The target is tyrosyl-tRNA synthetase from Bacilli, possibly a single domain of it.

Target sequence: MMPIRISQALFSGDLKSLSAKELKDGFKDVPQVTLSNDTTNIVEVLIETGISPSKRQAREDVNNGAIYINGERQQDVNYALAPEDKIDGEFTIIRRGKKKYFMVNYQ

Starting nanobody, numbered sequentially along the chain: QVQLVESGGGLVRTGGSLRLSCAASGSINSPLVFKWYRQAPGLQREWIATISSEGDTYYASSVEGRFTGSRENEETVYLYLNNLEPEDTAVYYCEVVLWDEAKYYWGQGTQVTVSS

Here is the predicted structure of the unmutated complex.
């Protein structure tokens, strides 16, 4: 069990050092949101999941560098989520701004 | 503090229609996003629709074309269920998201039963 390691990764935003199990354990208390496998455009992802309240806000957040996918900033409003954005093929961690994390689960 | 009230569930025949409603109340100072889910007995809860703060709608493929969401105002949404099938039988839940707080609140659910 590595709670200190998980806490440090969450604090630093370096999620790549953690296993899928560690991420599930570390993110069990963050909002769990659902995304259709058919939805890949980053702006539509943010709206469908409720992470952004509108298309305008979603585009603004992406353009301004406030959106991170699995710890990596994404600023291309035309970006399409790819299979490698799924950790263990199961979930994706999205951060909005400095502190708001979401676990995206697929259906 | 936010509270949700769902209503409009009931018993209908195959091919029938219902209108569900979800109204949020309380201390609301941010844009609201509404989401609809359903859970049939023995199955996992399924996302079915999202209604953005500006009224844009997104649907799961299982209900697209048959269900329509709409926003009455900032705090109330509807979900129109058309051409209902027995497989649509479930408890339907509303969830509201306070965007600026990243807080999610759930309603108590409303039962929809579709008979053959």
């Amino acid at each position: 069990m590595m709670p200190i390691r998980i806490s440090q990764a969450l604090f630093s935003g370096d999620l790549k050092s953690l296993s899928a199990k560690e991420l599930k354990d570390g993110f069990k208390d963050v909002p769990q949101v659902t995304l259709s496998n058919d939805t890949t455009n980053i702006v539509e992802v943010l709206i469908e999941t409720g992470i952004s309240p509108s298309k305008r806000q979603a585009r603004e957040d992406v353009n301004n560098g406030a959106i991170y996918i699995n710890g990596e900033r994404q600023q291309d409003v035309n970006y399409a989520l790819a299979p490698e954005d799924k950790i263990d093929g199961e979930f994706t961690i999205i951060r909005r701004g400095k502190k708001k994390y979401f676990m995206v689960n697929y259906q | 503090q936010v509270q949700l009230v769902e209503s409009g569930g009931g018993l209908v025949r195959t091919g029938g229609s219902l209108r569900l409603s979800c109204a949020a109340s309380g201390s609301i100072n941010s844009p609201l996003v509404f989401k609809w889910y359903r859970q049939a007995p023995g199955l996992q809860r399924e996302w079915i629709a999202t209604i953005s703060s500006e009224g844009d709608t997104y649907y799961a493929s299982s209900v697209e074309g048959r269900f329509t969401g709409s926003r009455e105002n900032e705090e109330t949404v509807y979900l129109y269920l058309n051409n209902l099938e027995p497989e649509d039988t479930a408890v339907y839940y509303c969830e509201v998201v306070l965007w600026d707080e990243a807080k999610y609140y759930w309603g108590q659910g409303t039962q929809v039963t579709v008979s053959s």

All structures and changes in binding described here are predictions, not measurements.

## Variant 1: Y58L

The binder's Y58, in CDR2, rests against E44, I47 and E48 on a target helix. What happens when leucine replaces it?

The modelled interface improves, and Y58L joins the incumbent, the best design so far. L58 meets the same residues, while the binder's K35 shifts its hydrogen bond from the target's T49 backbone to that of E48, and its D56 gains one to the target's K55 backbone. A compact hydrophobic side chain may fit this helix more easily than a ring.

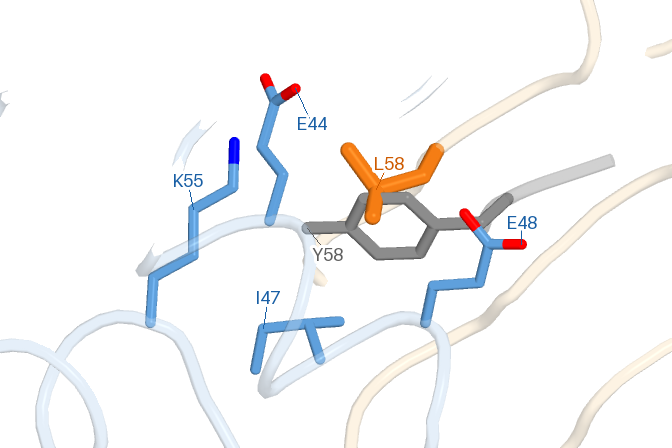
Y58L beside the target's E44, I47, E48 and K55, with the old side chain gray, the new one orange and target residues blue. The close-ups each come from a single predicted structure, whose polar contacts are dashed; a bond that most other predictions lack is treated as absent in the text.

## Variant 2: S52W, L58Y, V97Y

The binder's S52 grazes the target's I47, P53 and S54, its L58 lies on the helix, and its V97 touches the target's G50. How do aromatics fare at all three positions?

The variant comes out far behind in the prediction, with no reliable placement on the target. Tyrosine at 58 was workable before, so crowding at 52 or 97 is the likelier cause.

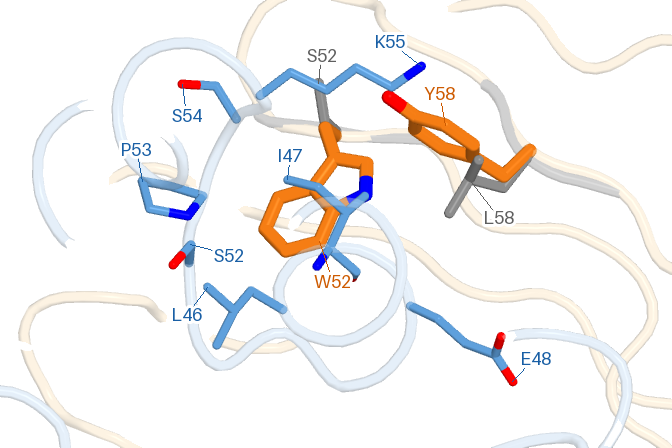
S52W and L58Y laid onto the earlier design's pose, near the target's I47, E48, P53 and S54.

## Variant 3: K35S

The binder's K35, in CDR1, leans on the target's E48 and hydrogen-bonds to its backbone. What does a short, neutral serine do here?

K35S is predicted to boost binding and is carried forward. S35 only brushes E48. Elsewhere, the binder's S61 gains a backbone hydrogen bond to the target's D38, and its W99 loses one to the target's R96. The contacts offer no clear explanation, though a long, charged side chain may be costly to bury here.

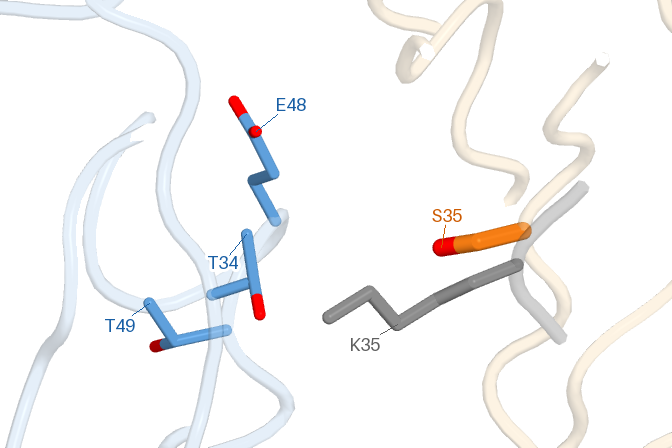
K35S with the target's T34, E48 and T49.

## Variant 4: P31I, S52D, A102S

The binder's P31 and S52 both skim the target's P53, with S52 also near I47 and S54. In CDR3, A102 contacts the target's F102. Which way do these substitutions move the prediction?

This variant comes out ahead, and all three enter the incumbent. D52 settles against the target's S54 and hydrogen-bonds to the K55 backbone, which the binder's D56 lets go. I31 and S102 make only faint contact. Aspartate suits exposed backbone NH groups, making it a plausible contributor, but this variant alone cannot assign the credit.

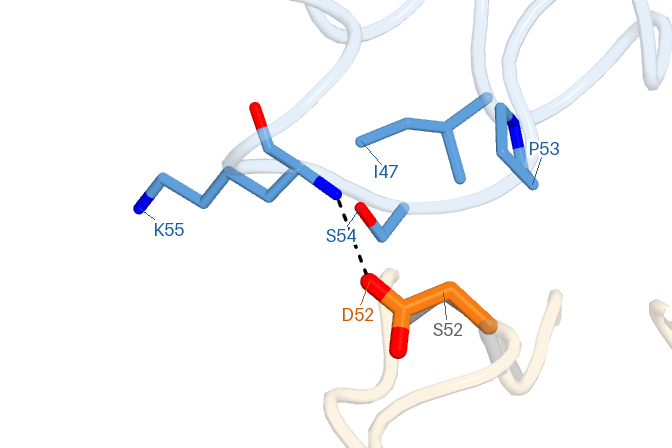
S52D with the target's I47, P53, S54 and K55.

## Variant 5: E54R

The binder's E54 touches the target's S54 and forms a salt bridge with its R56. What follows from reversing the charge?

By the model, the variant is far less likely to bind, and no dependable pose emerges. Arginine probably turns an attraction into a repulsion beside the target's basic K55 and R56.

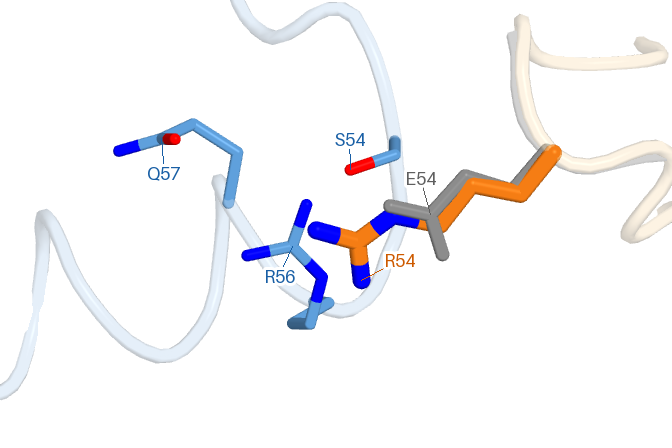
E54R laid onto the earlier design's pose, with the target's S54, R56 and Q57.

## Variant 6: S35D

The binder's S35 has only a glancing contact with the target's E48. How does aspartate compare?

S35D is predicted to be severely damaging, leaving the binder's position uncertain. A carboxylate near E48 and the neighboring backbone carbonyls is probably repelled. Since serine also outdid lysine, this site seems to prefer something small and uncharged.

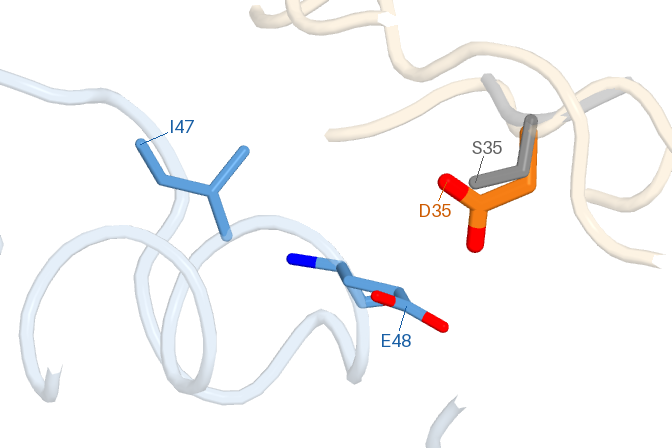
S35D laid onto the earlier design's pose, beside the target's I47 and E48.

## Variant 7: L58R, D100R, S102N

In the incumbent, L58 lies against the target's E44. The binder's D100 and S102 lightly touch the target's K100, and S102 also skims its P31 and F102. What comes of two arginines and an asparagine?

The modelled interface deteriorates sharply. Yet R58 forms salt bridges with the target's E44 and E48 and a hydrogen bond to T39, and N102 presses against its K100 and F102. R100 stays near the target's K100, a possible charge conflict, and the binder's D52 loses contact with S54. No single substitution can be blamed, but added contacts evidently do not guarantee a better prediction.

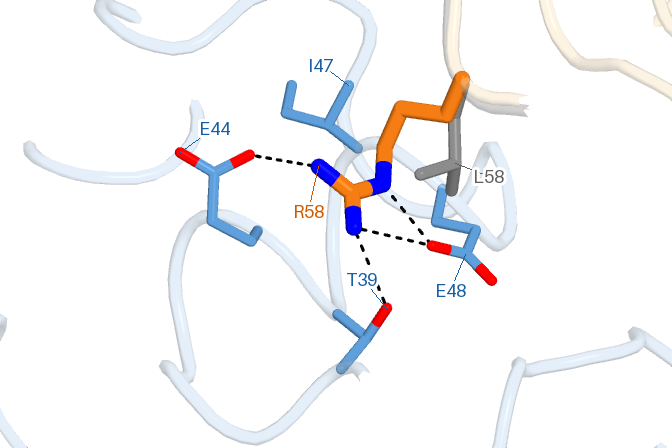
L58R with the target's T39, E44, I47 and E48, the old binder laid onto the new pose.

## Variant 8: D52S

The binder's D52 sits against the target's S54 and hydrogen-bonds to the K55 backbone. What if it alone returns to serine?

Predicted binding falls steeply, and the model cannot place the binder with confidence. This isolates one substitution from variant 4 and shows that the incumbent depends on the aspartate, probably for its hold on the backbone at the start of the target's K55 helix.

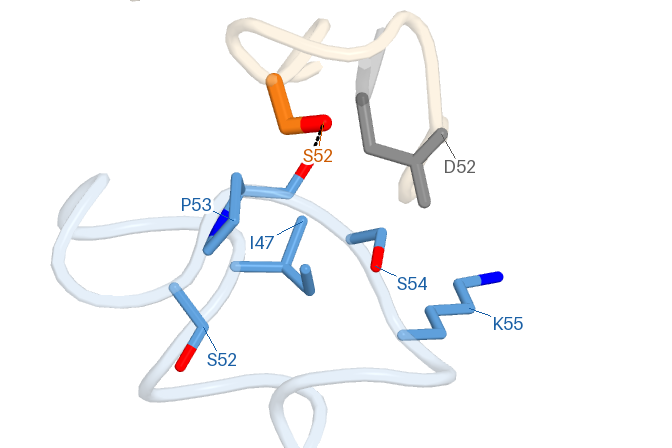
D52S with the target's I47, S52, P53, S54 and K55.

## Variant 9: D52G

Glycine removes the side chain with which the binder's D52 meets the target's S54 and K55, and makes the loop more flexible. How does that trade work out?

D52G lands far behind in the prediction. G52 merely grazes the target's P53, and the bond to K55 is gone. As with serine, the missing carboxylate is the likely reason.

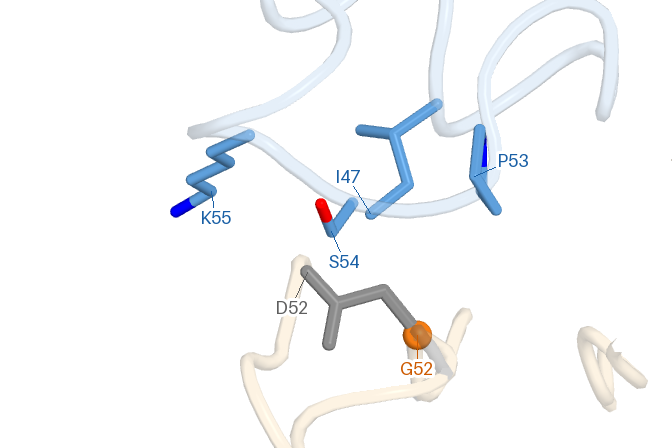
D52G with the target's I47, P53, S54 and K55.

## Variant 10: S53V, V97N, W99I

The binder's S53 hydrogen-bonds to the target's P53 through both backbone and side chain, and its V97 brushes G50. Its W99 hydrogen-bonds to the target's I51 backbone and lies across S52, P53 and R96. What is the net effect of replacing all three?

The combination is predicted to diminish binding. V53 keeps the backbone bond to P53 and N97 adds a hydrogen bond to the G50 backbone, but I99 reaches only P53. Losing tryptophan's broad ring and NH donor is a plausible cause, although W99I is not tested alone.

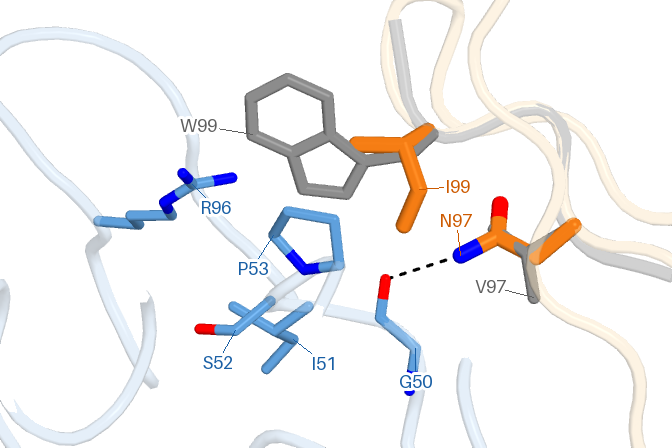
W99I and V97N with the target's G50, I51, S52, P53 and R96.

## Variant 11: Y104I

The binder's Y104, in CDR3, contacts the target's V33 and hydrogen-bonds to its T49 backbone. How does a purely hydrophobic replacement do?

The model makes this variant much less likely to bind. I104 still touches the target's V33 but cannot bond to T49, and a few contacts gained elsewhere do not compensate. Tyrosine's combination of ring and far-reaching hydroxyl probably matters.

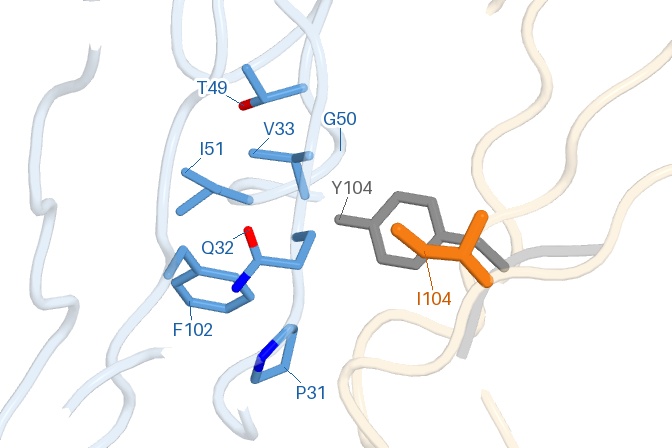
Y104I with target residues including V33, T49 and F102.

## Variant 12: L58H, D100I, Y104H

The binder's L58 touches the target's E44, its D100 skims K100, and its Y104 links the target's V33 and T49. Where do two histidines and an isoleucine leave the design?

They leave it far behind in the prediction, without a trustworthy pose. Histidine may be too short to replace tyrosine at 104 and too polar at 58, but these effects cannot be separated from each other or from D100I.

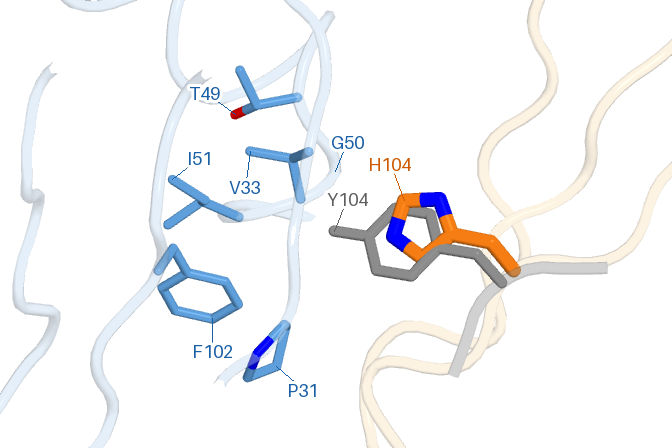
Y104H with target residues including V33, T49 and F102.

## Variant 13: S53I

The binder's S53 rests on the target's P53, bonding to it through both backbone and hydroxyl. What changes with isoleucine?

S53I is predicted to be tolerated, with essentially no change, so the incumbent stays. I53 retains the backbone bond and adds contact with the target's S54, perhaps offsetting the lost hydroxyl. This also makes the similar S53V a less likely culprit in variant 10.

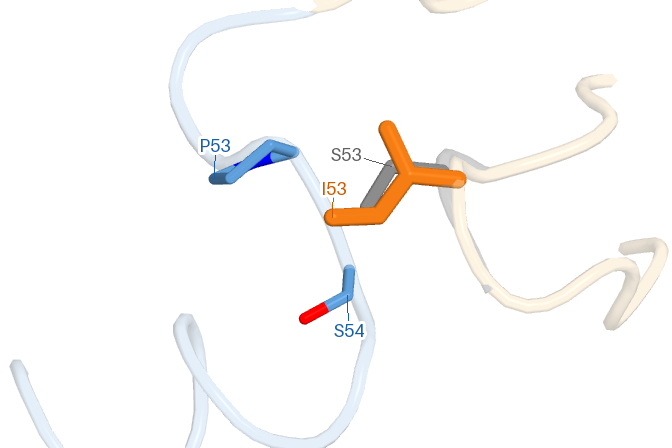
S53I with the target's P53 and S54.

## Variant 14: T50F

The binder's T50, in CDR2, sits against the target's I47. What does phenylalanine make of this hydrophobic neighbor?

The modelled interface deteriorates badly, and no convincing pose is found. The ring probably needs more room than exists between the binder and the target's helix.

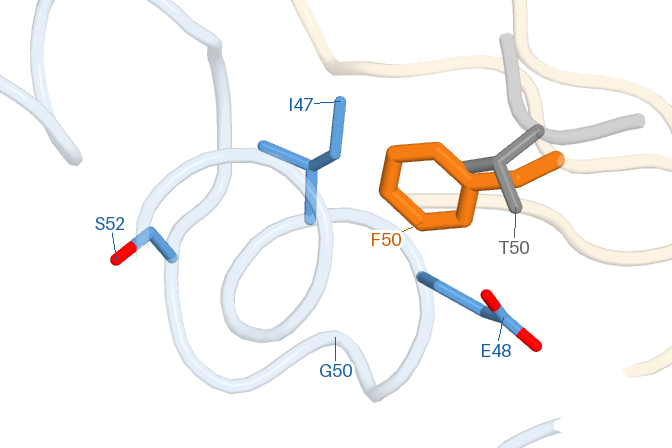
T50F with the target's I47, E48, G50 and S52.

## Variant 15: L58A

The binder's L58 lies against the target's E44. What happens when it shrinks to alanine?

L58A is predicted to diminish binding greatly. A58 hardly reaches E44, and a new backbone hydrogen bond from the binder's T57 to the target's K55 does not make up for it. Position 58 seems to need enough bulk to cover the helix, which leucine supplies better than tyrosine.

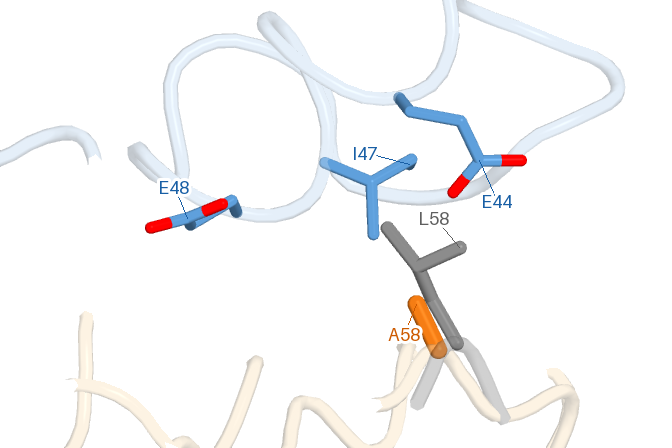
L58A with the target's E44, I47 and E48.

## Variant 16: D52H

The binder's D52 contacts the target's S54 and the K55 backbone. How does histidine, which can also hydrogen-bond, perform in its place?

Binding becomes far less likely by the model, which settles on no clear pose. Histidine is bulkier and lacks the negative charge. Taken with serine and glycine, it suggests a specific need for a compact carboxylate.

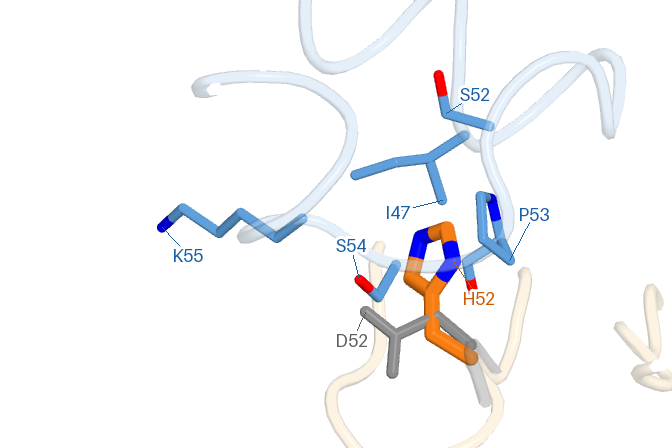
D52H laid onto the earlier design's pose, with target residues including P53, S54 and K55.

## Variant 17: D52S, E54D, S102A

The binder's D52 holds the target's K55 backbone, its E54 pairs with R56, and its S102 skims the target's P31, K100 and F102. What results from restoring the starting residues at 52 and 102 while shortening the acid at 54?

The set is predicted to be heavily damaging, and the binder's placement is unreliable. D52S did as much alone, so this says little about E54D or S102A.

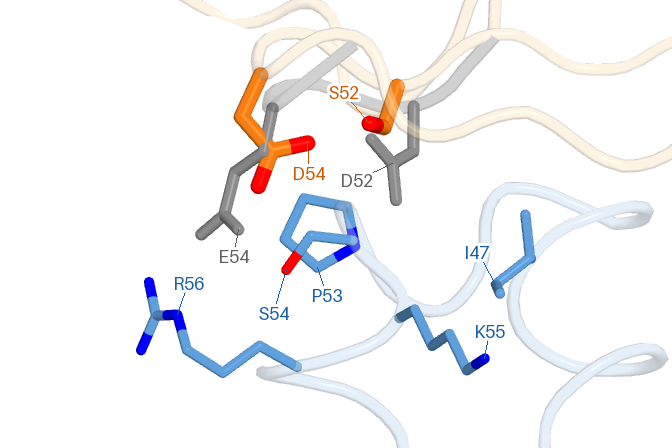
D52S and E54D laid onto the earlier design's pose, with target residues including S54, K55 and R56.

## What this target wants

The best design is variant 4, carrying P31I, K35S, S52D, Y58L and A102S. It comes out far ahead of the start in the prediction, with a confidently modelled interface.

Final sequence: QVQLVESGGGLVRTGGSLRLSCAASGSINSILVFSWYRQAPGLQREWIATIDSEGDTLYASSVEGRFTGSRENEETVYLYLNNLEPEDTAVYYCEVVLWDESKYYWGQGTQVTVSS

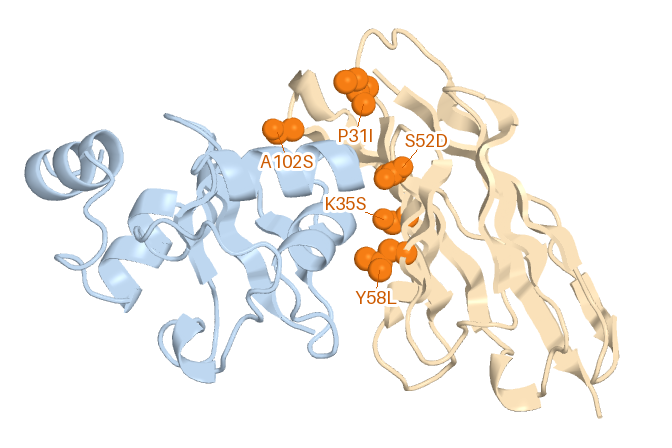
The final complex, with the target pale blue, the binder pale orange and side chains that differ from the start as orange spheres.

The predictions favor acidic CDR2 residues facing the target's S54, K55 and R56: aspartate at binder position 52 to hold the backbone, and glutamate at 54 to pair with R56. Between them, position 53 bonds to the target's P53 through its backbone and accepts serine or isoleucine.

Against the target's E44 to E48 stretch, they favor leucine at binder position 58, a modest side chain such as threonine at 50, and a small, neutral one at 35. In CDR3, they favor aromatics that also hydrogen-bond to the target's backbone: Y104 to T49 and, on less direct evidence, W99 to I51. The individual value of the binder's I31 and S102 remains unresolved.

The predictions argue against replacing the binder's D52 or Y104, and against a positive charge at 54, an acid at 35, a bulky ring at 50 or a very short side chain at 58.